# Fitting a helical minibinder to a copper resistance protein

How does a binder grip a surface where greasy side chains sit among glutamates and small polar residues? It must cover the hydrocarbon without stranding a charge away from water. That was the problem posed by a helix and its neighboring loops on a copper resistance protein from Nitrobacteraceae, possibly one domain of it. Every structure and binding effect described here was computed, and none was measured.

The target sequence: MLRITIAAALISGTTFAAAAPRVPAVDSHYNYAAGQPVKGKWKSTTPVAVVYSDKGGKLVITPEQLKFKRGQVVKFSIRNDTAVKHEFVLGTTTENLGHAETMRISPDLERHEVNGRVMKPNSTVELQWQFINTGKFQFACLVPGHAETESRGEVIVE

The starting binder: NNIIISILSQIKRILTKIIKILIKILKKYKKRRKKREKKKDKKKSKKDKKIEKILKKIIMILLRILHNLVIILVELQ

In silico complex, binder last:
């Protein structure tokens, strides 16, 4: 395969003047409208707390709206203050509809999406995210049976 | 756009059926593997575990395709 041969030449540090292919700077398999996960430690991150709580049998997600600027790196700390498993899934409404459909078909199949976290009862999880695109996004629990009845958070990126 | 939506909707239905069949097959292999583990048949249990791993990978790929197909259909409508 031509691409395998070129990559091997780049790794071996060969002196011949082969034209190097451009390596993608971002993993194209995880193109999310909201942005991308942040690798490693960043010195300039905005900490954001999100709390899932049970109020009178209803899920309450606090805050209900978040505003960020394009390029901003956010460290979400998501606390599940309920007795039930929940999810935090960050995406557009349309992306989250697609995710919810796959959950309906395979509810027992564990997924580890870069744009989301599963939260055990009474636990806290973290997600570090860079918002690359302006627009409206959401975070939601997409567990089957929960997605239809639970509130969602809004994210506005300007 | 109506022709494209119709074709993609048909693909979605077929894909969903295939995924459900593969999930049923995966469940059968999990049941068989557990019985073989109780009988301490390590050789056959190990083969079942390898097949389960491959099936899970295939199912995850098809679920990604389904996810993207739903996005496309919603965007077109």
């Amino acid at each position: 395969m031509l691409r395998i041969t070129i990559a091997a030449a780049l790794i071996s540090g060969t002196t011949f003047a082969a034209a190097a292919p451009r390596v993608p700077a971002v993993d194209s398999h995880y193109n999310y409208a909201a942005g991308q996960p942040v690798k490693g430690k960043w010195k300039s991150t905005t900490p954001v707390a999100v709390v899932y709580s049970d109020k009178g049998g209803k899920l309450v997600i606090t805050p209900e709206q978040l505003k960020f600027k394009r390029g901003q790196v956010v460290k979400f700390s998501i606390r599940n203050d309920t007795a039930v498993k929940h999810e935090f899934v960050l995406g557009t409404t349309t992306e989250n509809l697609g995710h919810a459909e796959t959950m309906r078909i395979s509810p027992d199949l564990e997924r580890h999406e870069v744009n989301g976290r599963v939260m055990k009862p009474n636990s806290t999880v973290e997600l570090q995210w860079q918002f690359i695109n302006t627009g409206k996004f959401q975070f939601a629990c997409l567990v089957p049976g929960h997605a239809e009845t639970e509130s969602r958070g809004e994210v506005i990126v300007e | 756009n109506n022709i494209i939506i119709s074709i993609l909707s048909q693909i979605k239905r077929i894909l969903t059926k295939i995924i459900k069949i593969l999930i049923k097959i995966l469940k059968k292999y999990k049941k068989r593997r557990k019985k073989r583990e109780k009988k301490k048949d390590k050789k056959k249990s190990k083969k079942d575990k390898k097949i389960e791993k491959i099936l899970k990978k295939i199912i995850m790929i098809l679920l990604r395709i389904l996810h993207n197909l739903v996005i496309i259909l919603v965007e077109l409508q």

The binder had 77 residues in two helices, and all edits were made to it. Residues numbered above 77 belong to the target, and lower numbers are the binder's unless stated otherwise. Each round began from the best design so far and was compared with it.

## The face from Thr94 to Leu109

Round 1 combined p.Thr16Met, p.Leu63Asp and p.Ile71Gln, and the calculation disfavored them. Positions 16 and 71 kept their partners as the binder shifted. Asp63 still met Thr102, reached Leu109 and formed a salt bridge with Arg111. Partly burying a carboxylate may have cost more than that pairing returned, though no edit was isolated.

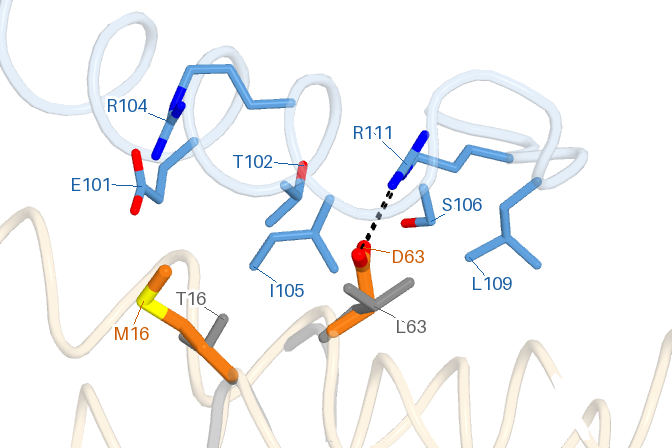
Edits p.Leu63Asp and p.Thr16Met near Thr102, Ile105 and Arg111, with old side chains gray, new ones orange and target residues blue. The close-ups each come from a single predicted structure, whose polar contacts are dashed; the text counts only contacts that most of the models share.

In round 2, p.Ile19Leu left predicted affinity about level. Ile19, on the first helix, had rested against Ile105, which leucine only grazed. A new contact between Leu66 and Thr102 perhaps compensated. Isoleucine stayed.

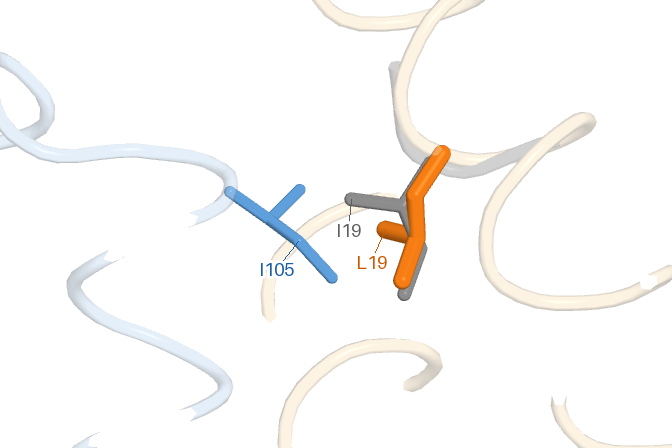
Edit p.Ile19Leu beside Ile105.

Round 3 brought p.Val74Thr, to which the calculation was indifferent. Near the second helix's end, threonine kept valine's contact with Thr94 but lost Leu97, suggesting that this edge tolerated a hydroxyl. Valine was retained.

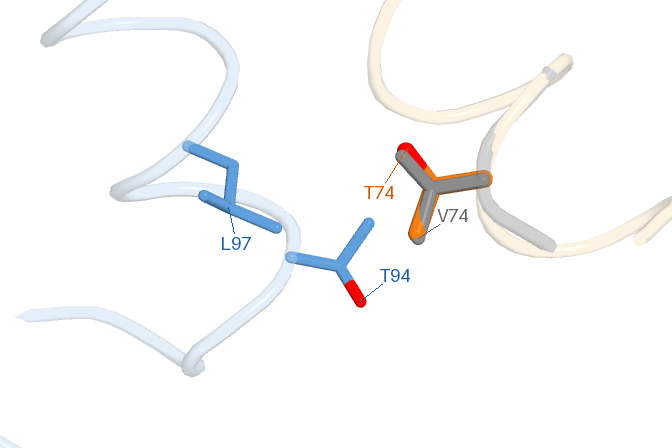
Edit p.Val74Thr with Thr94 and Leu97.

The edit in round 4, p.His67Lys, was expected to enhance affinity and was carried forward. Histidine had hydrogen-bonded to the backbone of Glu95 and His99. Lysine lost those bonds but still lay against Gly98 and His99. A flexible cation may suit these acidic surroundings, but the contacts alone did not explain the gain.

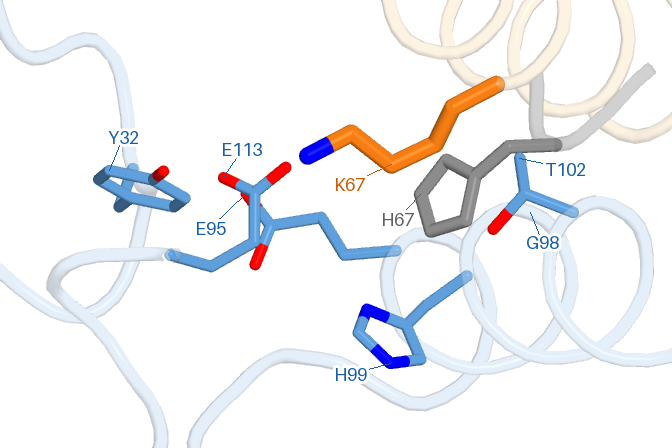
Edit p.His67Lys among Glu95, Gly98, His99 and Glu113.

## Around Glu101, Thr102 and Ile105

Round 5 joined p.Ile19Val, p.Leu63Ala and p.Val74Ile, a set strongly disfavored by the calculation. Ile74 kept valine's partners, but Val19 left Ile105 and Ala63 scarcely reached Thr102. The binder moved, and Met60 lost Leu109. Shortening two hydrophobic side chains plausibly hollowed the interface, despite a new salt bridge from Lys27 to Asp108.

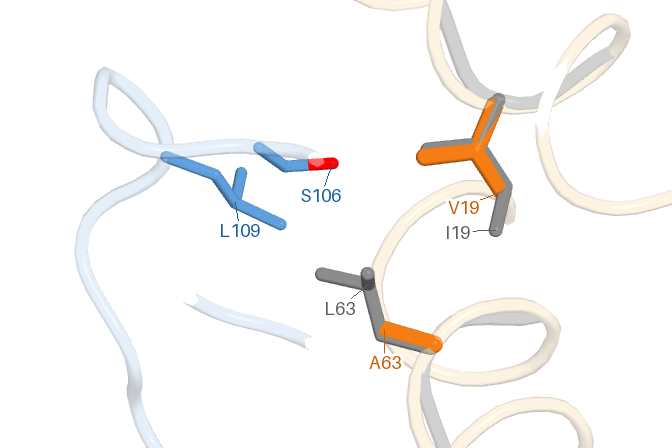
Edits p.Leu63Ala and p.Ile19Val near Ser106 and Leu109.

With p.Ile7Val, round 6 made little predicted difference and was not kept. Neither side chain at this early position in the first helix made lasting contact with the target.

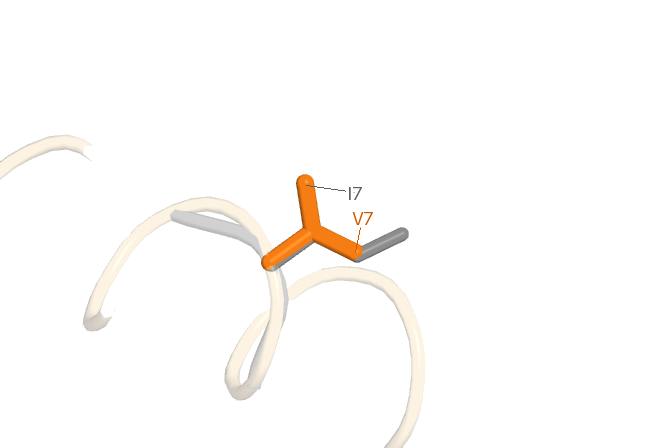
Edit p.Ile7Val, with no target residue near enough to draw.

Round 7 tried p.Leu66Trp, which was expected to reduce affinity sharply. Leucine had lain against Glu101, and tryptophan added Thr102 and Ile105. But the binder shifted: Lys12 lost its salt bridge to Glu101, Val70 lost its contact there, and Thr16 left Ile105. The large indole apparently acted as a wedge, gaining contacts at its neighbors' expense.

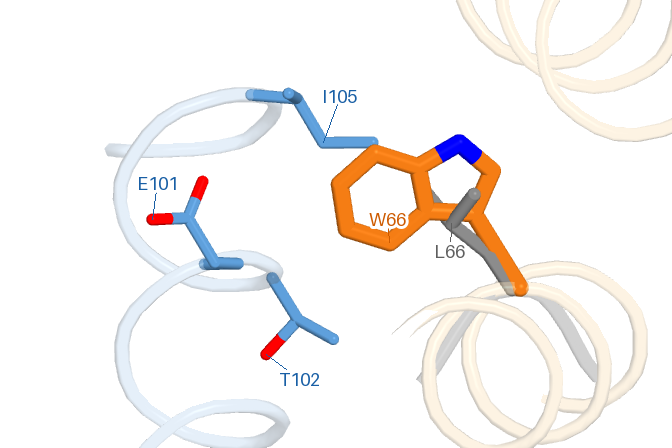
Edit p.Leu66Trp against Glu101, Thr102 and Ile105.

In round 8, p.Ile11Glu, p.Ile23Leu and p.Lys67Arg together were neither favored nor disfavored, and none was adopted. Position 11 remained off the target. Despite a shifted pose, Leu23 kept Ile105 and Ser106, and Arg67 kept Gly98 and His99, consistent with either long cation serving there.

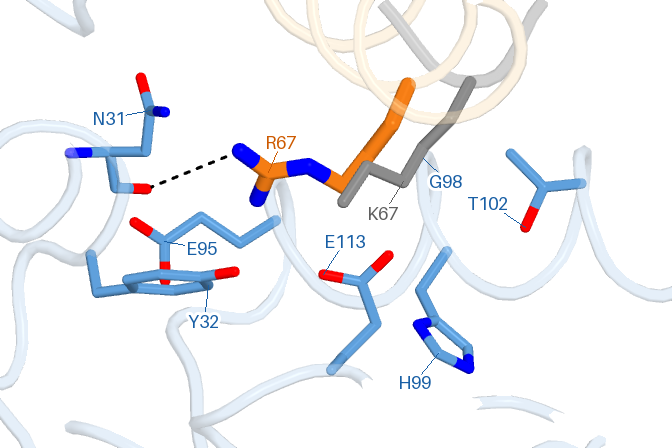
Edit p.Lys67Arg near Gly98, His99 and Glu113.

## The loops and the periphery

Predicted affinity hardly moved with p.Lys56Glu in round 9, so lysine remained. Its chain had touched Leu109, whereas glutamate found no stable partner. Ile59 took up contact with Leu109 and Lys67 paired with Glu113, possibly offsetting the loss.

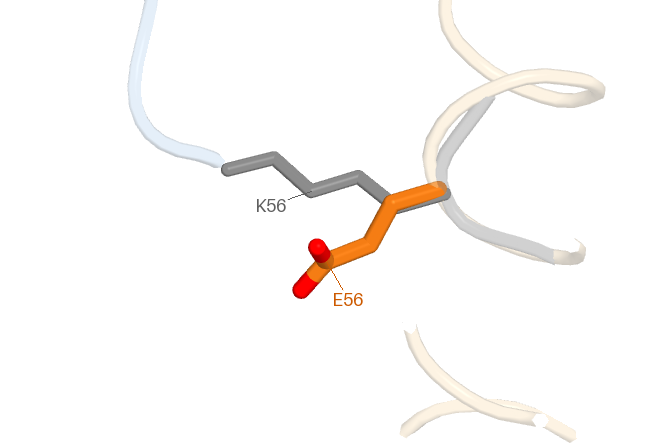
Edit p.Lys56Glu, with no target residue within drawing range.

Round 10 introduced p.Lys12Phe, p.Lys20Ile and p.Arg64His, and the calculation disfavored the trio. Position 20 still only brushed Ile105, while His64 found the target's Tyr30 in a shifted pose. Phe12 touched Glu101 but could not replace lysine's salt bridge, a plausible though unisolated cause.

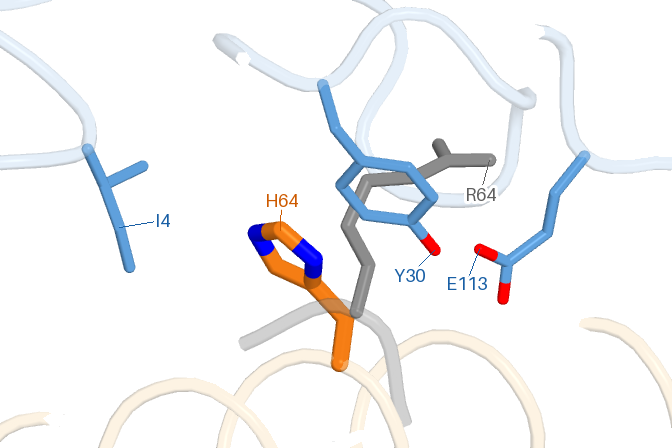
Edit p.Arg64His near the target's Tyr30 and Glu113.

For p.Met60Gln, in round 11, the calculation showed no real preference, and methionine stayed. Glutamine gave up packing against Leu109 for hydrogen bonds to His112 and the Glu110 backbone. Polar bonds to this loop seemed an even trade for the hydrophobic contact.

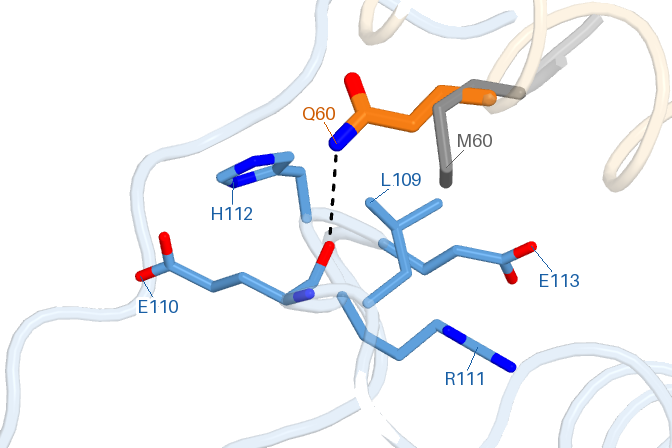
Edit p.Met60Gln along the loop from Leu109 to Glu113.

Round 12, with p.Thr16Ile, p.Leu63Tyr and p.Lys67Thr, was expected to reduce affinity greatly. Ile16 stayed on Ile105, and Tyr63 reached past Thr102 to Arg111. Thr67 kept Gly98 but lost His99, and the displaced binder no longer held Val70 against Glu101. Bulk at 63, lost charge and reach at 67, or both could have been responsible.

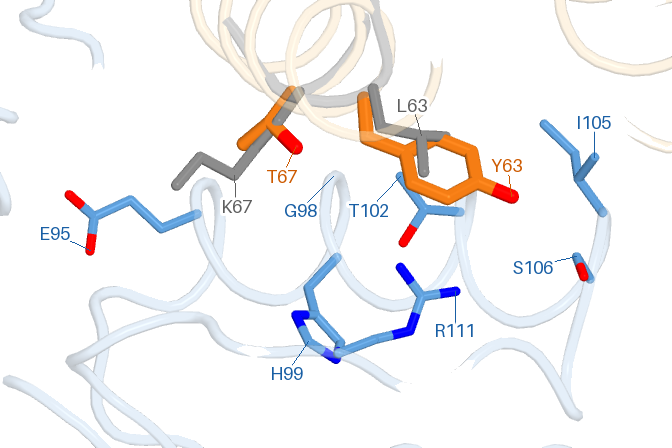
Edits p.Leu63Tyr and p.Lys67Thr near Gly98, His99, Thr102 and Arg111.

Round 13 tested p.Ile11Asp, which was essentially neutral in the calculation and was set aside. Where isoleucine had no regular partner, aspartate touched the target's Leu2 and Ile6. A carboxylate has little to offer such hydrophobic groups.

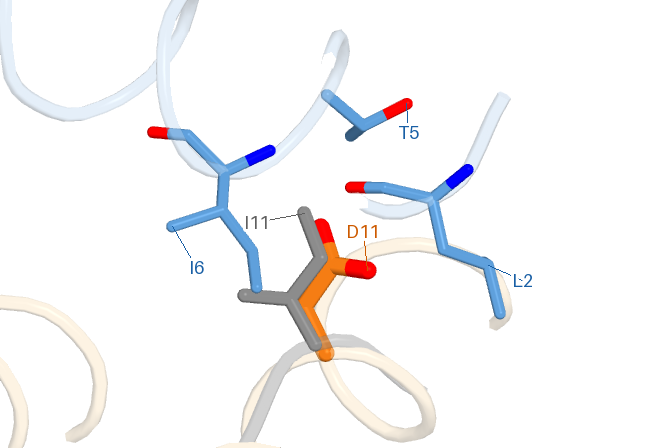
Edit p.Ile11Asp beside the target's Leu2, Thr5 and Ile6.

The calculation disfavored round 14, comprising p.Leu63Ile, p.Arg64Asn and p.Val74Met. Positions 63 and 74 kept their partners, Asn64 just skimmed Glu113, and the pose changed. These contacts offered no clear explanation, although once again a design lacking Leu63 had fallen behind.

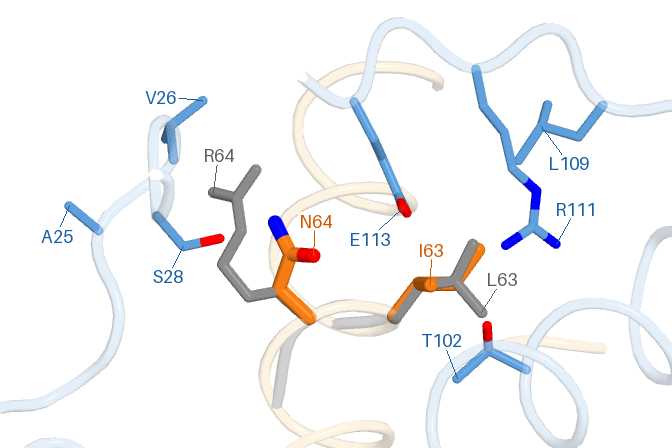
Edits p.Leu63Ile and p.Arg64Asn near Thr102, Leu109 and Glu113.

## From Gly98 across to Ser106 and Leu109

Round 15 paired p.Thr16Trp with p.Leu26Met and p.Val70Arg, and was heavily disfavored by the calculation. No reliable binding arrangement emerged, so new contacts could not be read. Thr16 had fitted against Ile105, Val70 against Gly98 and Glu101, and Leu26 had only skirted Leu109. Much larger residues at 16 and 70 may simply have lacked room.

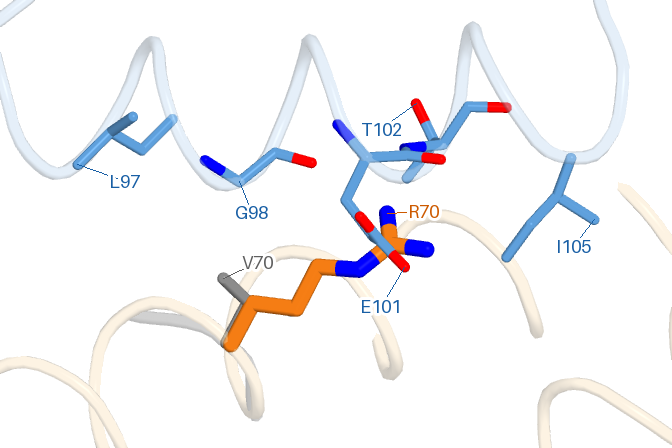
Edit p.Val70Arg laid onto the earlier design's pose, near Leu97, Gly98 and Glu101.

In round 16, p.Met60Phe was favored by the calculation, giving a new best design so far. Like methionine, phenylalanine leaned on Leu109, but its broad, rigid ring probably covered that leucine better. Lys67 also paired with Glu113, though that bridge had appeared in rounds without any gain.

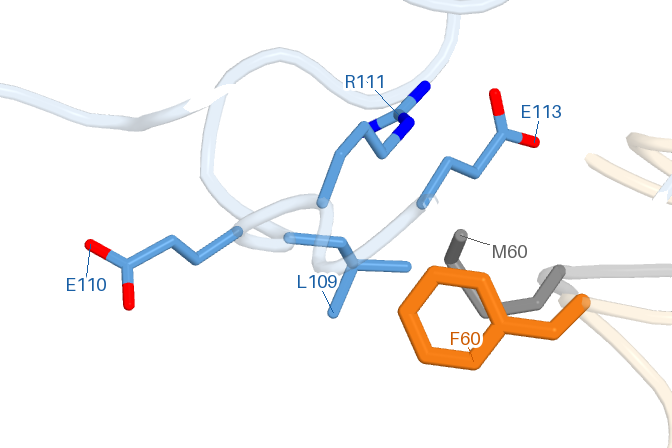
Edit p.Met60Phe beside Leu109, Glu110 and Arg111.

Round 17 made p.Ile23Ser, with little expected effect on affinity, and it was not retained. Serine barely reached Ser106, on which isoleucine had rested. As the binder resettled, Ile59 met Leu109 and Leu66 met Ile105, so bulk at 23 appeared dispensable.

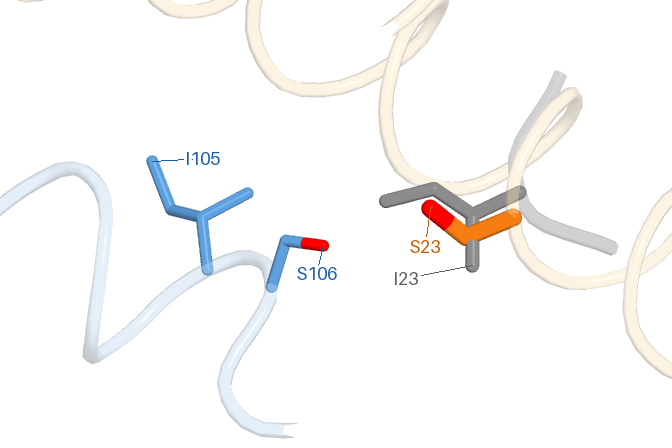
Edit p.Ile23Ser near Ile105 and Ser106.

Round 18 combined p.Lys20Glu, p.Ile23Ser and p.Leu66Val; the set was expected to enhance affinity and was kept. Glu20 gave up lysine's contact with Ile105, Ser23 again grazed Ser106, and Val66, like leucine just before it, touched the target only lightly. Lys56 and Ile59 settled onto Leu109, while Lys67 left His99. Because Ser23 alone had been neutral, the gain presumably involved 20 or 66. A smaller residue at 66 may have eased the fit, in keeping with the tryptophan result.

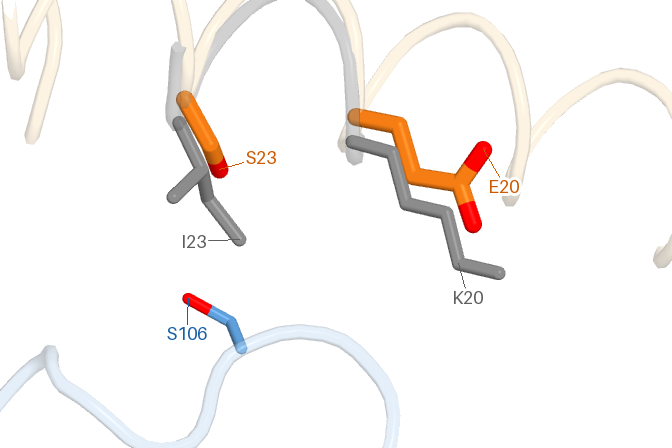
Edits p.Ile23Ser and p.Lys20Glu, with Ser106.

## The whole interface

That design was the best overall, carrying p.Lys20Glu, p.Ile23Ser, p.Met60Phe, p.Leu66Val and p.His67Lys. The calculation favored it greatly over the start and placed its interface with confidence.

The final sequence: NNIIISILSQIKRILTKIIEILSKILKKYKKRRKKREKKKDKKKSKKDKKIEKILKKIIFILLRIVKNLVIILVELQ

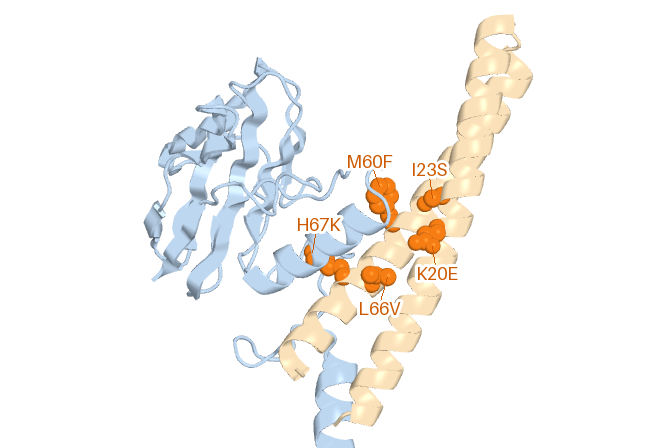
The final complex, with the target pale blue, the binder pale orange and side chains that differ from the start as orange spheres.

The predictions favored a close-fitting, largely hydrophobic stripe along the target's helix. They preferred phenylalanine at 60, covering Leu109 with Ile59 and Lys56, and lysine at 67 over Gly98, with arginine a possible substitute. The best design also kept Leu63 against Thr102, Ile105 and Ser106, compact Val70 over Gly98, Thr16 and Ile19 on Ile105, Ile71 and Val74 at Thr94, and Lys12 paired with Glu101. Evidence for keeping 12, 16, 63, 70 and 71 came only from combined edits, while 7, 11 and 23 looked permissive.

The clearest thing to avoid was a bulky ring at 66, where a modest aliphatic residue suited the model. More tentatively, the predictions argued against replacing Leu63, removing the positive charge at 12 or 67, or crowding 16 and 70. Added contacts were no advantage when they dislodged those already in place.